Researcher: The surface this nanobody covers spans a helix, an adjoining loop and nearby strands in the OCT domain of the GTPase Obg from Desulfitobacterium hafniense.

The target sequence is: TQASAPHRFELTREGDFFVVSGKEVEKHVQMTMFDREDGLYRFQNILKAMGIERALLDEGIKVGDKVRIAGIEFEWEE

The starting nanobody is: QVQLVETGGGLVQAGGSLRLSCAASGNTDSIEAIGWFRQAPGKQRELVAAIYNKRLKYYADSVKGRFTISRDNTKGSVYLQMNSLKPEDTAVYYCAADVRDPGGRLYEYWGRGTQVTVSS

Predicted complex (target, then binder):
Amino acid sequence: TQASAPHRFELTREGDFFVVSGKEVEKHVQMTMFDREDGLYRFQNILKAMGIERALLDEGIKVGDKVRIAGIEFEWEE
Amino acid sequence: QVQLVETGGGLVQAGGSLRLSCAASGNTDSIEAIGWFRQAPGKQRELVAAIYNKRLKYYADSVKGRFTISRDNTKGSVYLQMNSLKPEDTAVYYCAADVRDPGGRLYEYWGRGTQVTVSS
């Protein structure tokens, strides 16, 4: 159960995907895909500051698994 | 503080393959994200593939299943393997990287680009 009210995202499983969602992450990902000046920078901040990588590891993500963050598909590596 | 040089572009028939290389030099350990953009004549530059924090690979929908981005952490090089190429993949491909300086500010560096032309 995702009981913490201050959490800035939700992590669920849907089929073969780890799914990360939430209003804040959705805004950042949308802007990242369309704003070339700070696009890569904004997504890095989401991953680090919001604890998304840690949550994925705690849920057992492995190399090659699929992740959907705010509707955008990624592959987990390293 | 980082220089990016793309190689591997060229002319190829539809259905063919090319492998683009992005050679990074300078303080490459400070690269926090790196990716490939492309720009076709008359169109906006678009993100094609990227690696974020060395762990997450992104692909645009138009290239999923055909392109693979990879990174050689030993050399700091990034590659784009492009298979099953289509005429609509024709564009100048640019390597770009976000680098954090010691003061914490992110800078965006770009290569000069390499032309990829896919003939029908």
């Amino acid at each position: 159960t995702q009981a913490s009210a201050p959490h800035r995202f939700e992590l669920t499983r849907e089929g073969d995907f780890f799914v990360v969602s939430g209003k804040e992450v959705e805004k950042h990902v949308q802007m990242t895909m369309f704003d070339r000046e700070d696009g890569l920078y904004r997504f890095q901040n989401i991953l680090k500051a919001m604890g998304i990588e840690r949550a994925l590891l705690d849920e057992g993500i492995k190399v090659g698994d699929k992740v959907r963050i705010a509707g955008i598909e990624f592959e987990w590596e390293e | 503080q980082v220089q990016l040089v793309e190689t591997g572009g060229g002319l190829v028939q539809a259905g063919g393959s090319l492998r683009l290389s992005c050679a990074a030099s300078g303080n490459t350990d400070s690269i926090e994200a790196i990716g490939w953009f492309r720009q076709a004549p008359g169109k906006q530059r678009e993100l094609v593939a990227a690696i974020y924090n060395k762990r997450l690979k992104y692909y645009a929908d138009s290239v999923k299943g055909r392109f693979t981005i990879s990174r050689d952490n030993t050399k700091g090089s990034v590659y784009l393997q492009m298979n099953s190429l289509k005429p609509e993949d024709t564009a100048v491909y640019y390597c770009a990287a976000d680098v954090r300086d010691p003061g914490g500010r992110l800078y965006e560096y770009w290569g000069r680009g390499t032309q990829v032309t896919v003939s029908s």

Modeller: Every structure and binding verdict here comes from computation rather than measurement. Numbering runs sequentially along each chain, without an antibody scheme.

Researcher: What does E32P+Y58F in the binder do?

Modeller: E32 in CDR1 rests against target Q44, and Y58 in CDR2 against target M33, I72 and F74. The pair is predicted to be neutral and is not kept. Only the M33 contact goes, which suggests that the tyrosine hydroxyl is dispensable.

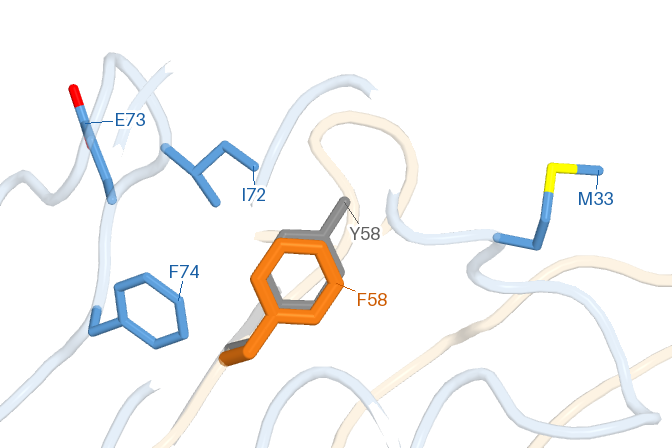
Y58F near target M33, I72, E73 and F74, with the old side chain gray, the new one orange and target residues blue. Dashes in these pictures mark polar contacts in a single prediction; the text follows the consensus of the predictions, so the two can differ.

Researcher: And K54H+R100L?

Modeller: K54 in CDR2 grazes target E77 and E78, while R100 in CDR3 brushes target Y41 and N45. This trial ranks worse. It yields no reliable pose, though removing two positive charges may reduce attraction to an acidic target.

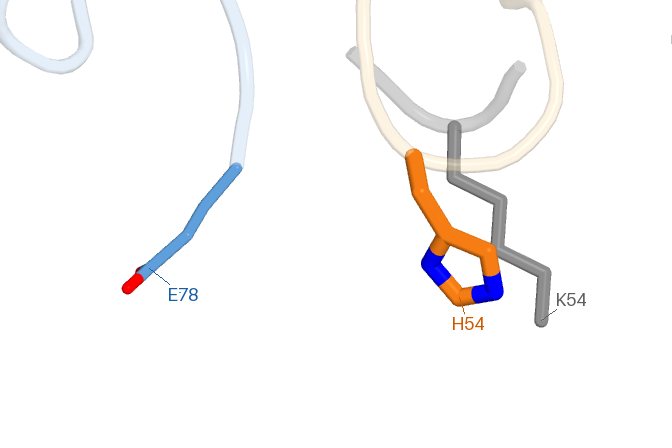
K54H beside target E78.

Researcher: What about L106G+E108L in CDR3?

Modeller: L106 lies against target Y41, and E108 just reaches target E37. The modelled interaction gets far stronger, making this the best design so far. G106 has no stable contact, but L108 settles against target E37, as does binder F37. Binder E32 and Y52 gain contacts with target K48 and Q44 respectively, while binder D98 loses target L40 and a hydrogen bond to the Y41 backbone. Removing a negative charge beside E37 plausibly helps, although neither swap is tested alone.

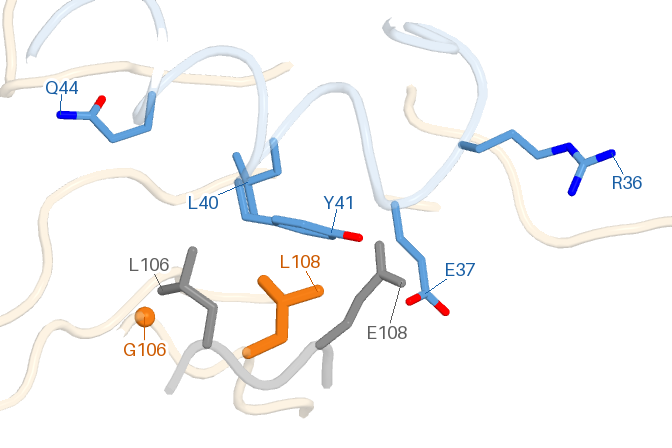
L106G+E108L with target R36, E37, L40, Y41 and Q44.

Researcher: With those two carried forward, how does Y58Q fare?

Modeller: Y58 now sits against target F34, I72 and F74. The variant is far inferior by the score. Glutamine holds only F74 of the three. Since phenylalanine is tolerated here, this hydrophobic patch probably wants a broad ring, which a polar amide cannot replace.

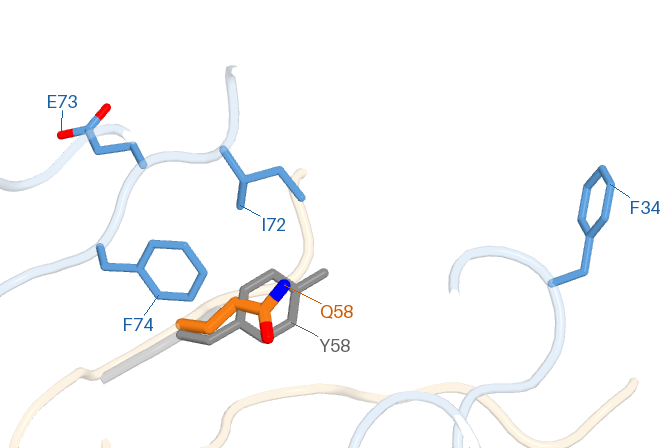
Y58Q with target F34, I72, E73 and F74.

Researcher: What happens with Y52F in CDR2?

Modeller: Y52 nestles among target G39, L40, F43, Q44, L47 and F74, hydrogen bonding to the G39 backbone. The swap is predicted to be tolerated, but is not adopted. Phenylalanine loses G39 and keeps the rest, while the binder's own L47 gains a backbone hydrogen bond with target F34. The ring seems to matter more than its hydroxyl.

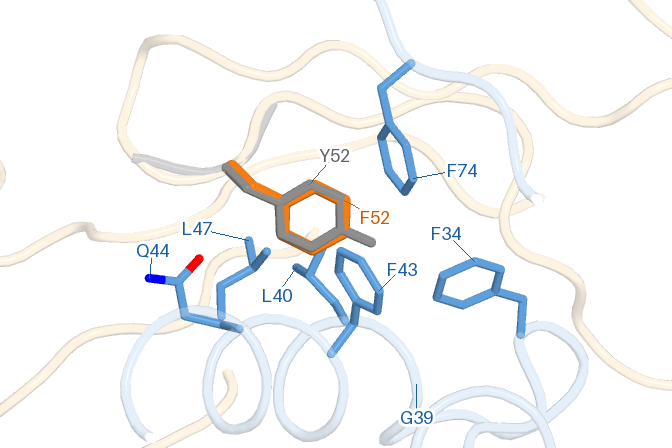
Y52F among target F34, G39, L40, F43, Q44, L47 and F74.

Researcher: And N53S+L56D, in the same loop?

Modeller: N53 hydrogen bonds to target Q44 and E53, and L56 fits against target L47, V67, F74 and W76. Together the swaps are predicted to be severely damaging. No dependable pose emerges. Burying a carboxylate among hydrophobic residues is the likelier cost, because it must shed water without finding a partner.

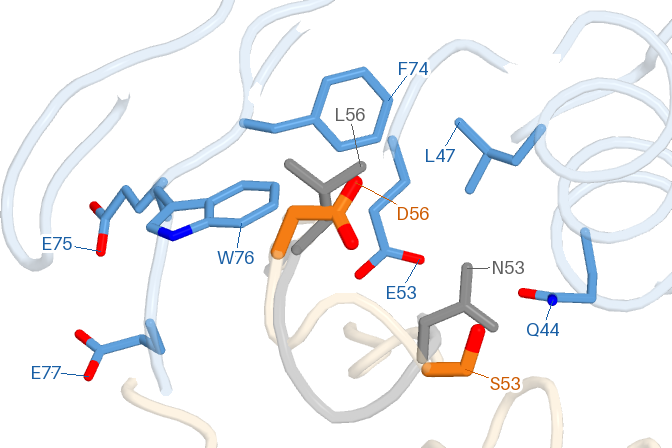
N53S+L56D overlaid on the earlier pose, with target Q44, L47, E53, F74 and W76.

Researcher: How about E32Y+A97I?

Modeller: E32 touches target Q44 and forms a salt bridge with target K48, while A97 in CDR3 skims target L40. The ranking hardly moves, so neither swap is kept. Y32 retains Q44, and I97 still only skims L40. The salt bridge appears expendable.

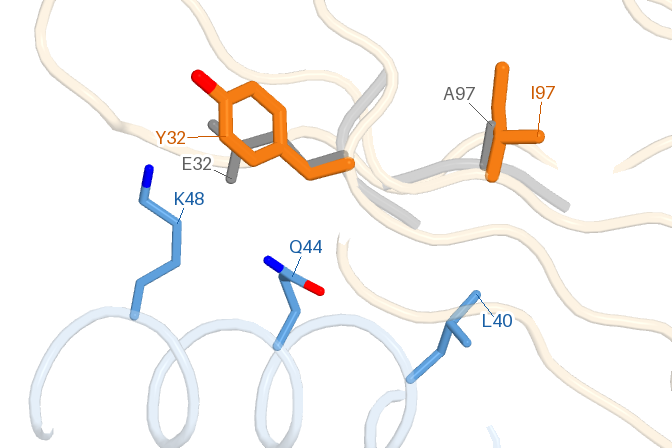
E32Y+A97I with target L40, Q44 and K48.

Researcher: What if the pair is G35N+A97I?

Modeller: G35 in CDR1, like A97, makes only glancing contact with target L40. This combination ranks far worse, and its placement is uncertain. A97I is tolerated alongside E32Y, so I suspect that asparagine lacks room, either by itself or together with isoleucine.

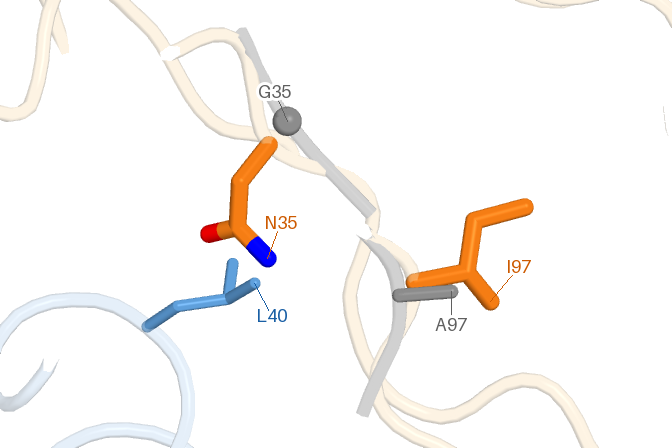
G35N+A97I overlaid on the earlier pose, near target L40.

Researcher: What comes of R100L+L108M?

Modeller: R100 now hydrogen bonds to target N45 and lies near the like charge of target K48. L108 contacts target E37. The modelled interaction gets weaker. L100 scarcely reaches K48, M108 shifts to target L40 and Y41, and binder E32 loses its packing against K48. R100L features in both this and an earlier loss, but its share is not isolated.

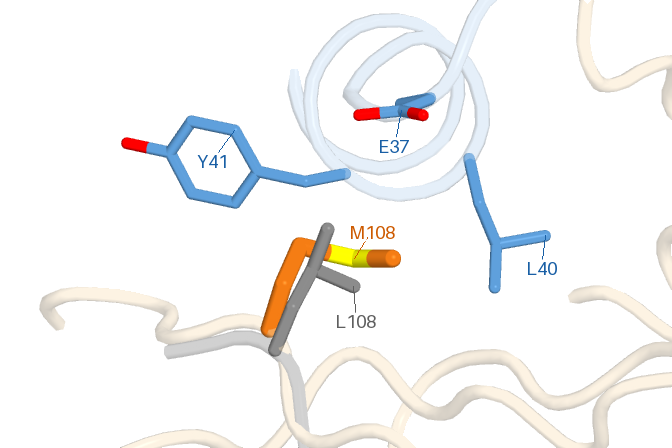
L108M with target E37, L40 and Y41.

Researcher: And N53R+D98H?

Modeller: N53 bonds to target Q44 and E53, and D98 in CDR3 leans on target Y41. The result is inferior by the score. R53 reaches target K48 and makes a salt bridge with target E53, but gives up the Q44 bond. H98 stays on Y41. The new ion pair may not repay the loss of short, well-placed hydrogen bonds, though histidine could also be responsible.

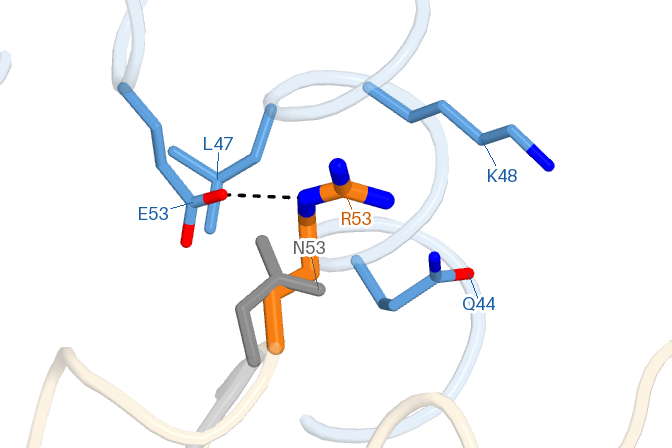
N53R with target Q44, L47, K48 and E53.

Researcher: Where does A50D+L56V land?

Modeller: A50 in CDR2 lightly touches target L40, and L56 occupies the hydrophobic patch around target F74 and W76. The pair is predicted to be strongly deleterious. Without a trustworthy pose, I can only infer that a charge beside L40, a shorter side chain in the patch, or both fit poorly.

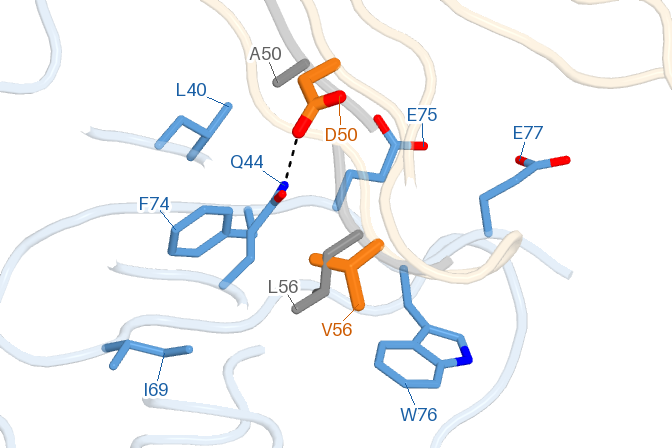
A50D+L56V with target L40, Q44, I69, F74 and W76.

Researcher: What does R55P do in CDR2?

Modeller: R55 forms a salt bridge with target E53, lies on target W76 and pairs its backbone with target E77. Proline ranks far worse. It keeps W76 and the backbone bond and packs against target E77 and E78, but the salt bridge goes. Binder E32, A33 and Y52 also each lose a contact with the target helix, so proline's rigid backbone may disturb how the nanobody sits.

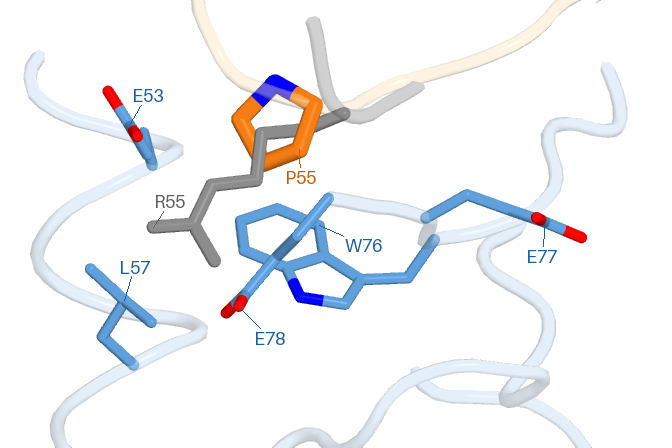
R55P with target E53, L57, W76, E77 and E78.

Researcher: And Y52H+L56N?

Modeller: Y52 lies along the target helix, and both residues touch target L47 and F74. The modelled interaction gets much weaker, with no convincing pose. Both replacements are more polar, which probably suits this greasy surface badly.

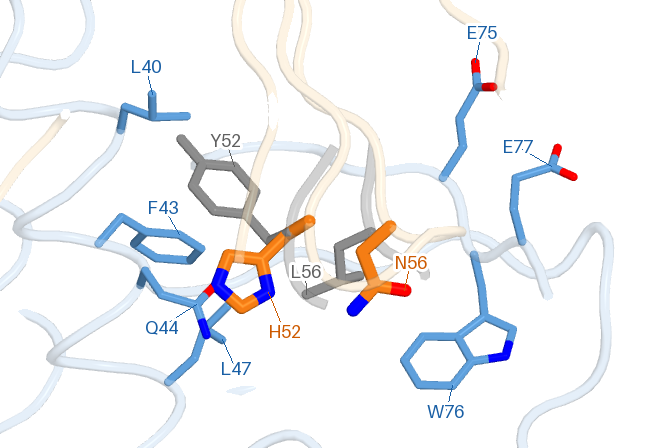
Y52H+L56N overlaid on the earlier pose, with target L40, F43, Q44, L47 and W76.

Researcher: What about reversing a charge with R100E?

Modeller: R100 bonds to target N45, close to target K48. The reversal is predicted to be neutral and is not carried forward. E100 makes no lasting contact, while binder L108 gains target L40. Relief from repulsion by K48 may offset the lost bond.

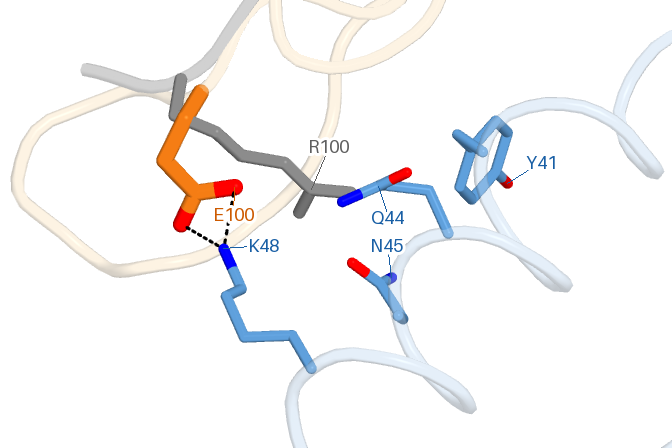
R100E with target Y41, Q44, N45 and K48.

Researcher: How does N53S+R55P compare?

Modeller: Both original residues engage target E53, with N53 also on target Q44 and R55 on target W76 and E77. The pair ranks worse than the best design so far. S53 bonds to Q44 through backbone and side chain, and P55 retains W76 and E77. Both lose E53, which binder K54 now touches. The drop is smaller than for R55P alone, so serine may partly compensate.

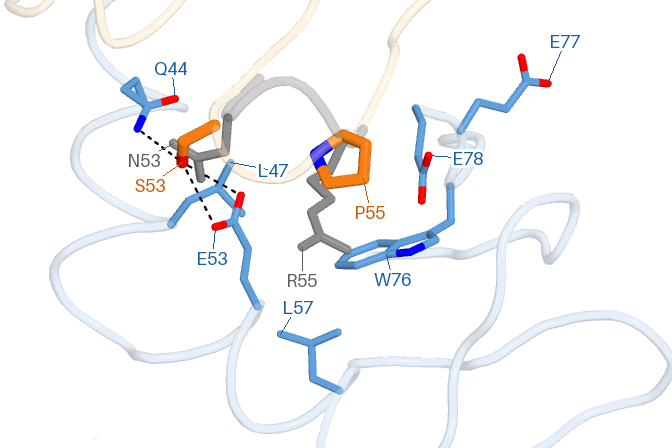
N53S+R55P with target Q44, E53, W76 and E77.

Researcher: And R55P+K57T?

Modeller: R55 and its CDR2 neighbour K57 pair their backbones with target E77 and E75, and form salt bridges with target E53 and E77, respectively. This trial is predicted to be highly damaging. The pose is unresolved, but losing another positive charge near this acidic strand may add to proline's cost.

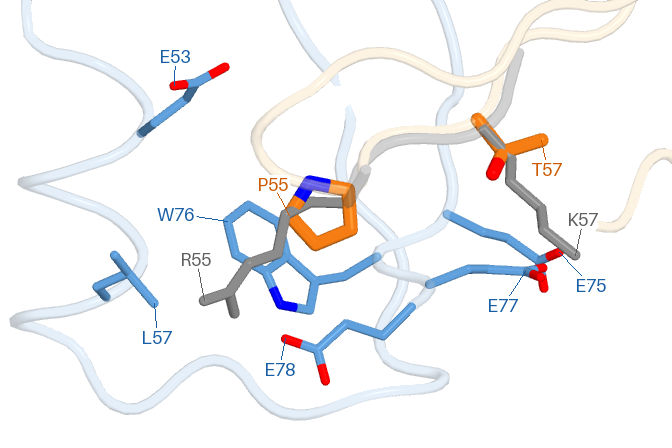
R55P+K57T with target E53, E75, W76, E77 and E78.

Researcher: What follows from E32D+D98N?

Modeller: E32 contacts target Q44 and K48, and D98 contacts target Y41. The pair is predicted to be beneficial and becomes the best design so far. D32 keeps Q44 without the K48 salt bridge, and N98 keeps Y41. Binder Y52 gains target F34, and binder L108 gains target L40. Shedding a charge at the interface may allow closer packing, but the credit cannot be divided.

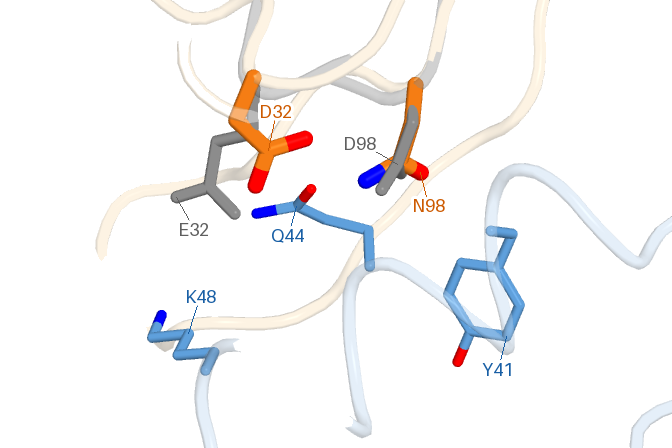
E32D+D98N with target Y41, Q44 and K48.

Researcher: On that background, what does K57D do?

Modeller: K57 pairs its backbone with target E75 and rests against target E77. Aspartate is far inferior by the score, and leaves no credible pose. Repulsion from those glutamates is the likely cause.

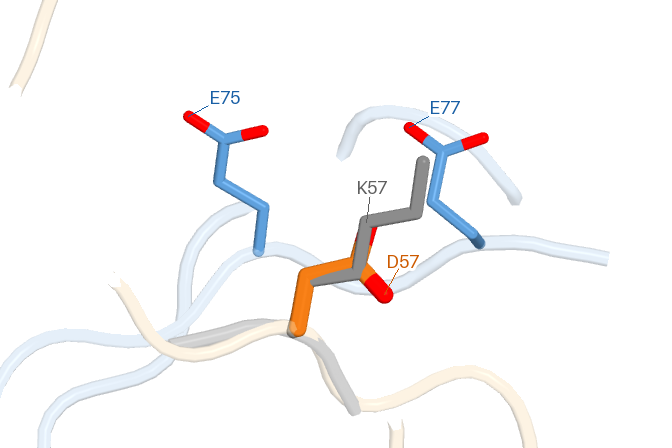
K57D overlaid on the earlier pose, with target E75 and E77.

Researcher: And R55Y?

Modeller: R55 has its salt bridge with target E53, contacts with target L57 and W76, and the backbone bond with target E77. The swap is predicted to be highly advantageous and is kept. Tyrosine gives up E53 and L57 but spreads across target V63, W76, E77 and E78, preserving the backbone bond. Binder D32 gains a hydrogen bond to target Q44, and binder K57 one to the target E78 backbone. Aromatic packing seems to outweigh the salt bridge, so that bridge's loss alone is unlikely to explain the proline results.

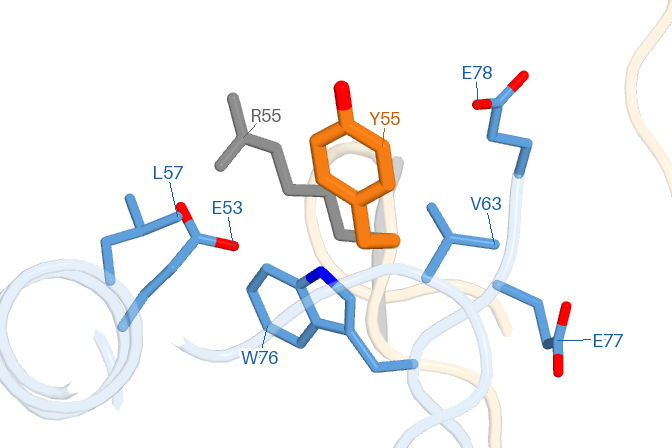
R55Y with target E53, L57, V63, W76, E77 and E78.

Researcher: Which design is best overall?

Modeller: The one carrying E32D+R55Y+D98N+L106G+E108L, which ranks far better than the start and has a confidently predicted interface.

Its sequence is: QVQLVETGGGLVQAGGSLRLSCAASGNTDSIDAIGWFRQAPGKQRELVAAIYNKYLKYYADSVKGRFTISRDNTKGSVYLQMNSLKPEDTAVYYCAANVRDPGGRGYLYWGRGTQVTVSS

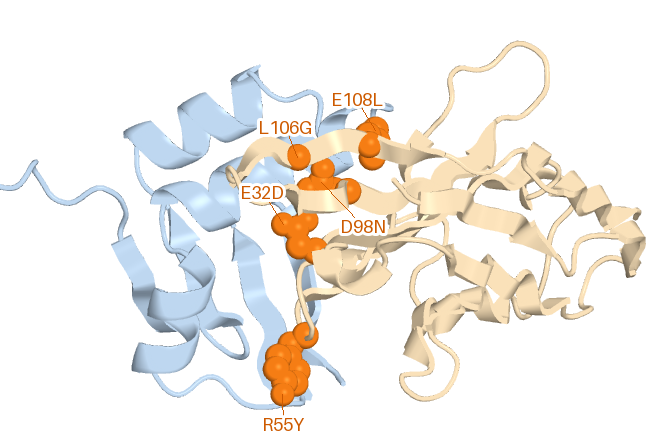
The whole final complex, with the target pale blue, the binder pale orange and side chains that differ from the start as orange spheres.

Researcher: So what does this target want from a binder?

Modeller: The predictions favor a CDR2 that pairs its backbone with target E75 and E77 while covering the hydrophobic surface between helix and strand. On the binder, that means aromatic rings at 52 and 58, tyrosine at 55, leucine at 56, a small hydrogen-bonding residue at 53 and lysine at 57. Around target E37, L40 and Y41, they favor uncharged binder residues, N98 and L108, though these arrive paired with D32 and G106. The binder's framework adds contacts along target F34 to E37.

They disfavor proline at binder position 55, an acid at 57 and glutamine at 58. From paired swaps only, they also argue against polar or shorter residues at 56, leucine at 100, and larger polar side chains at 35 and 50. Salt bridges to target K48 and E53 appear optional, provided the hydrophobic packing and backbone pairing hold.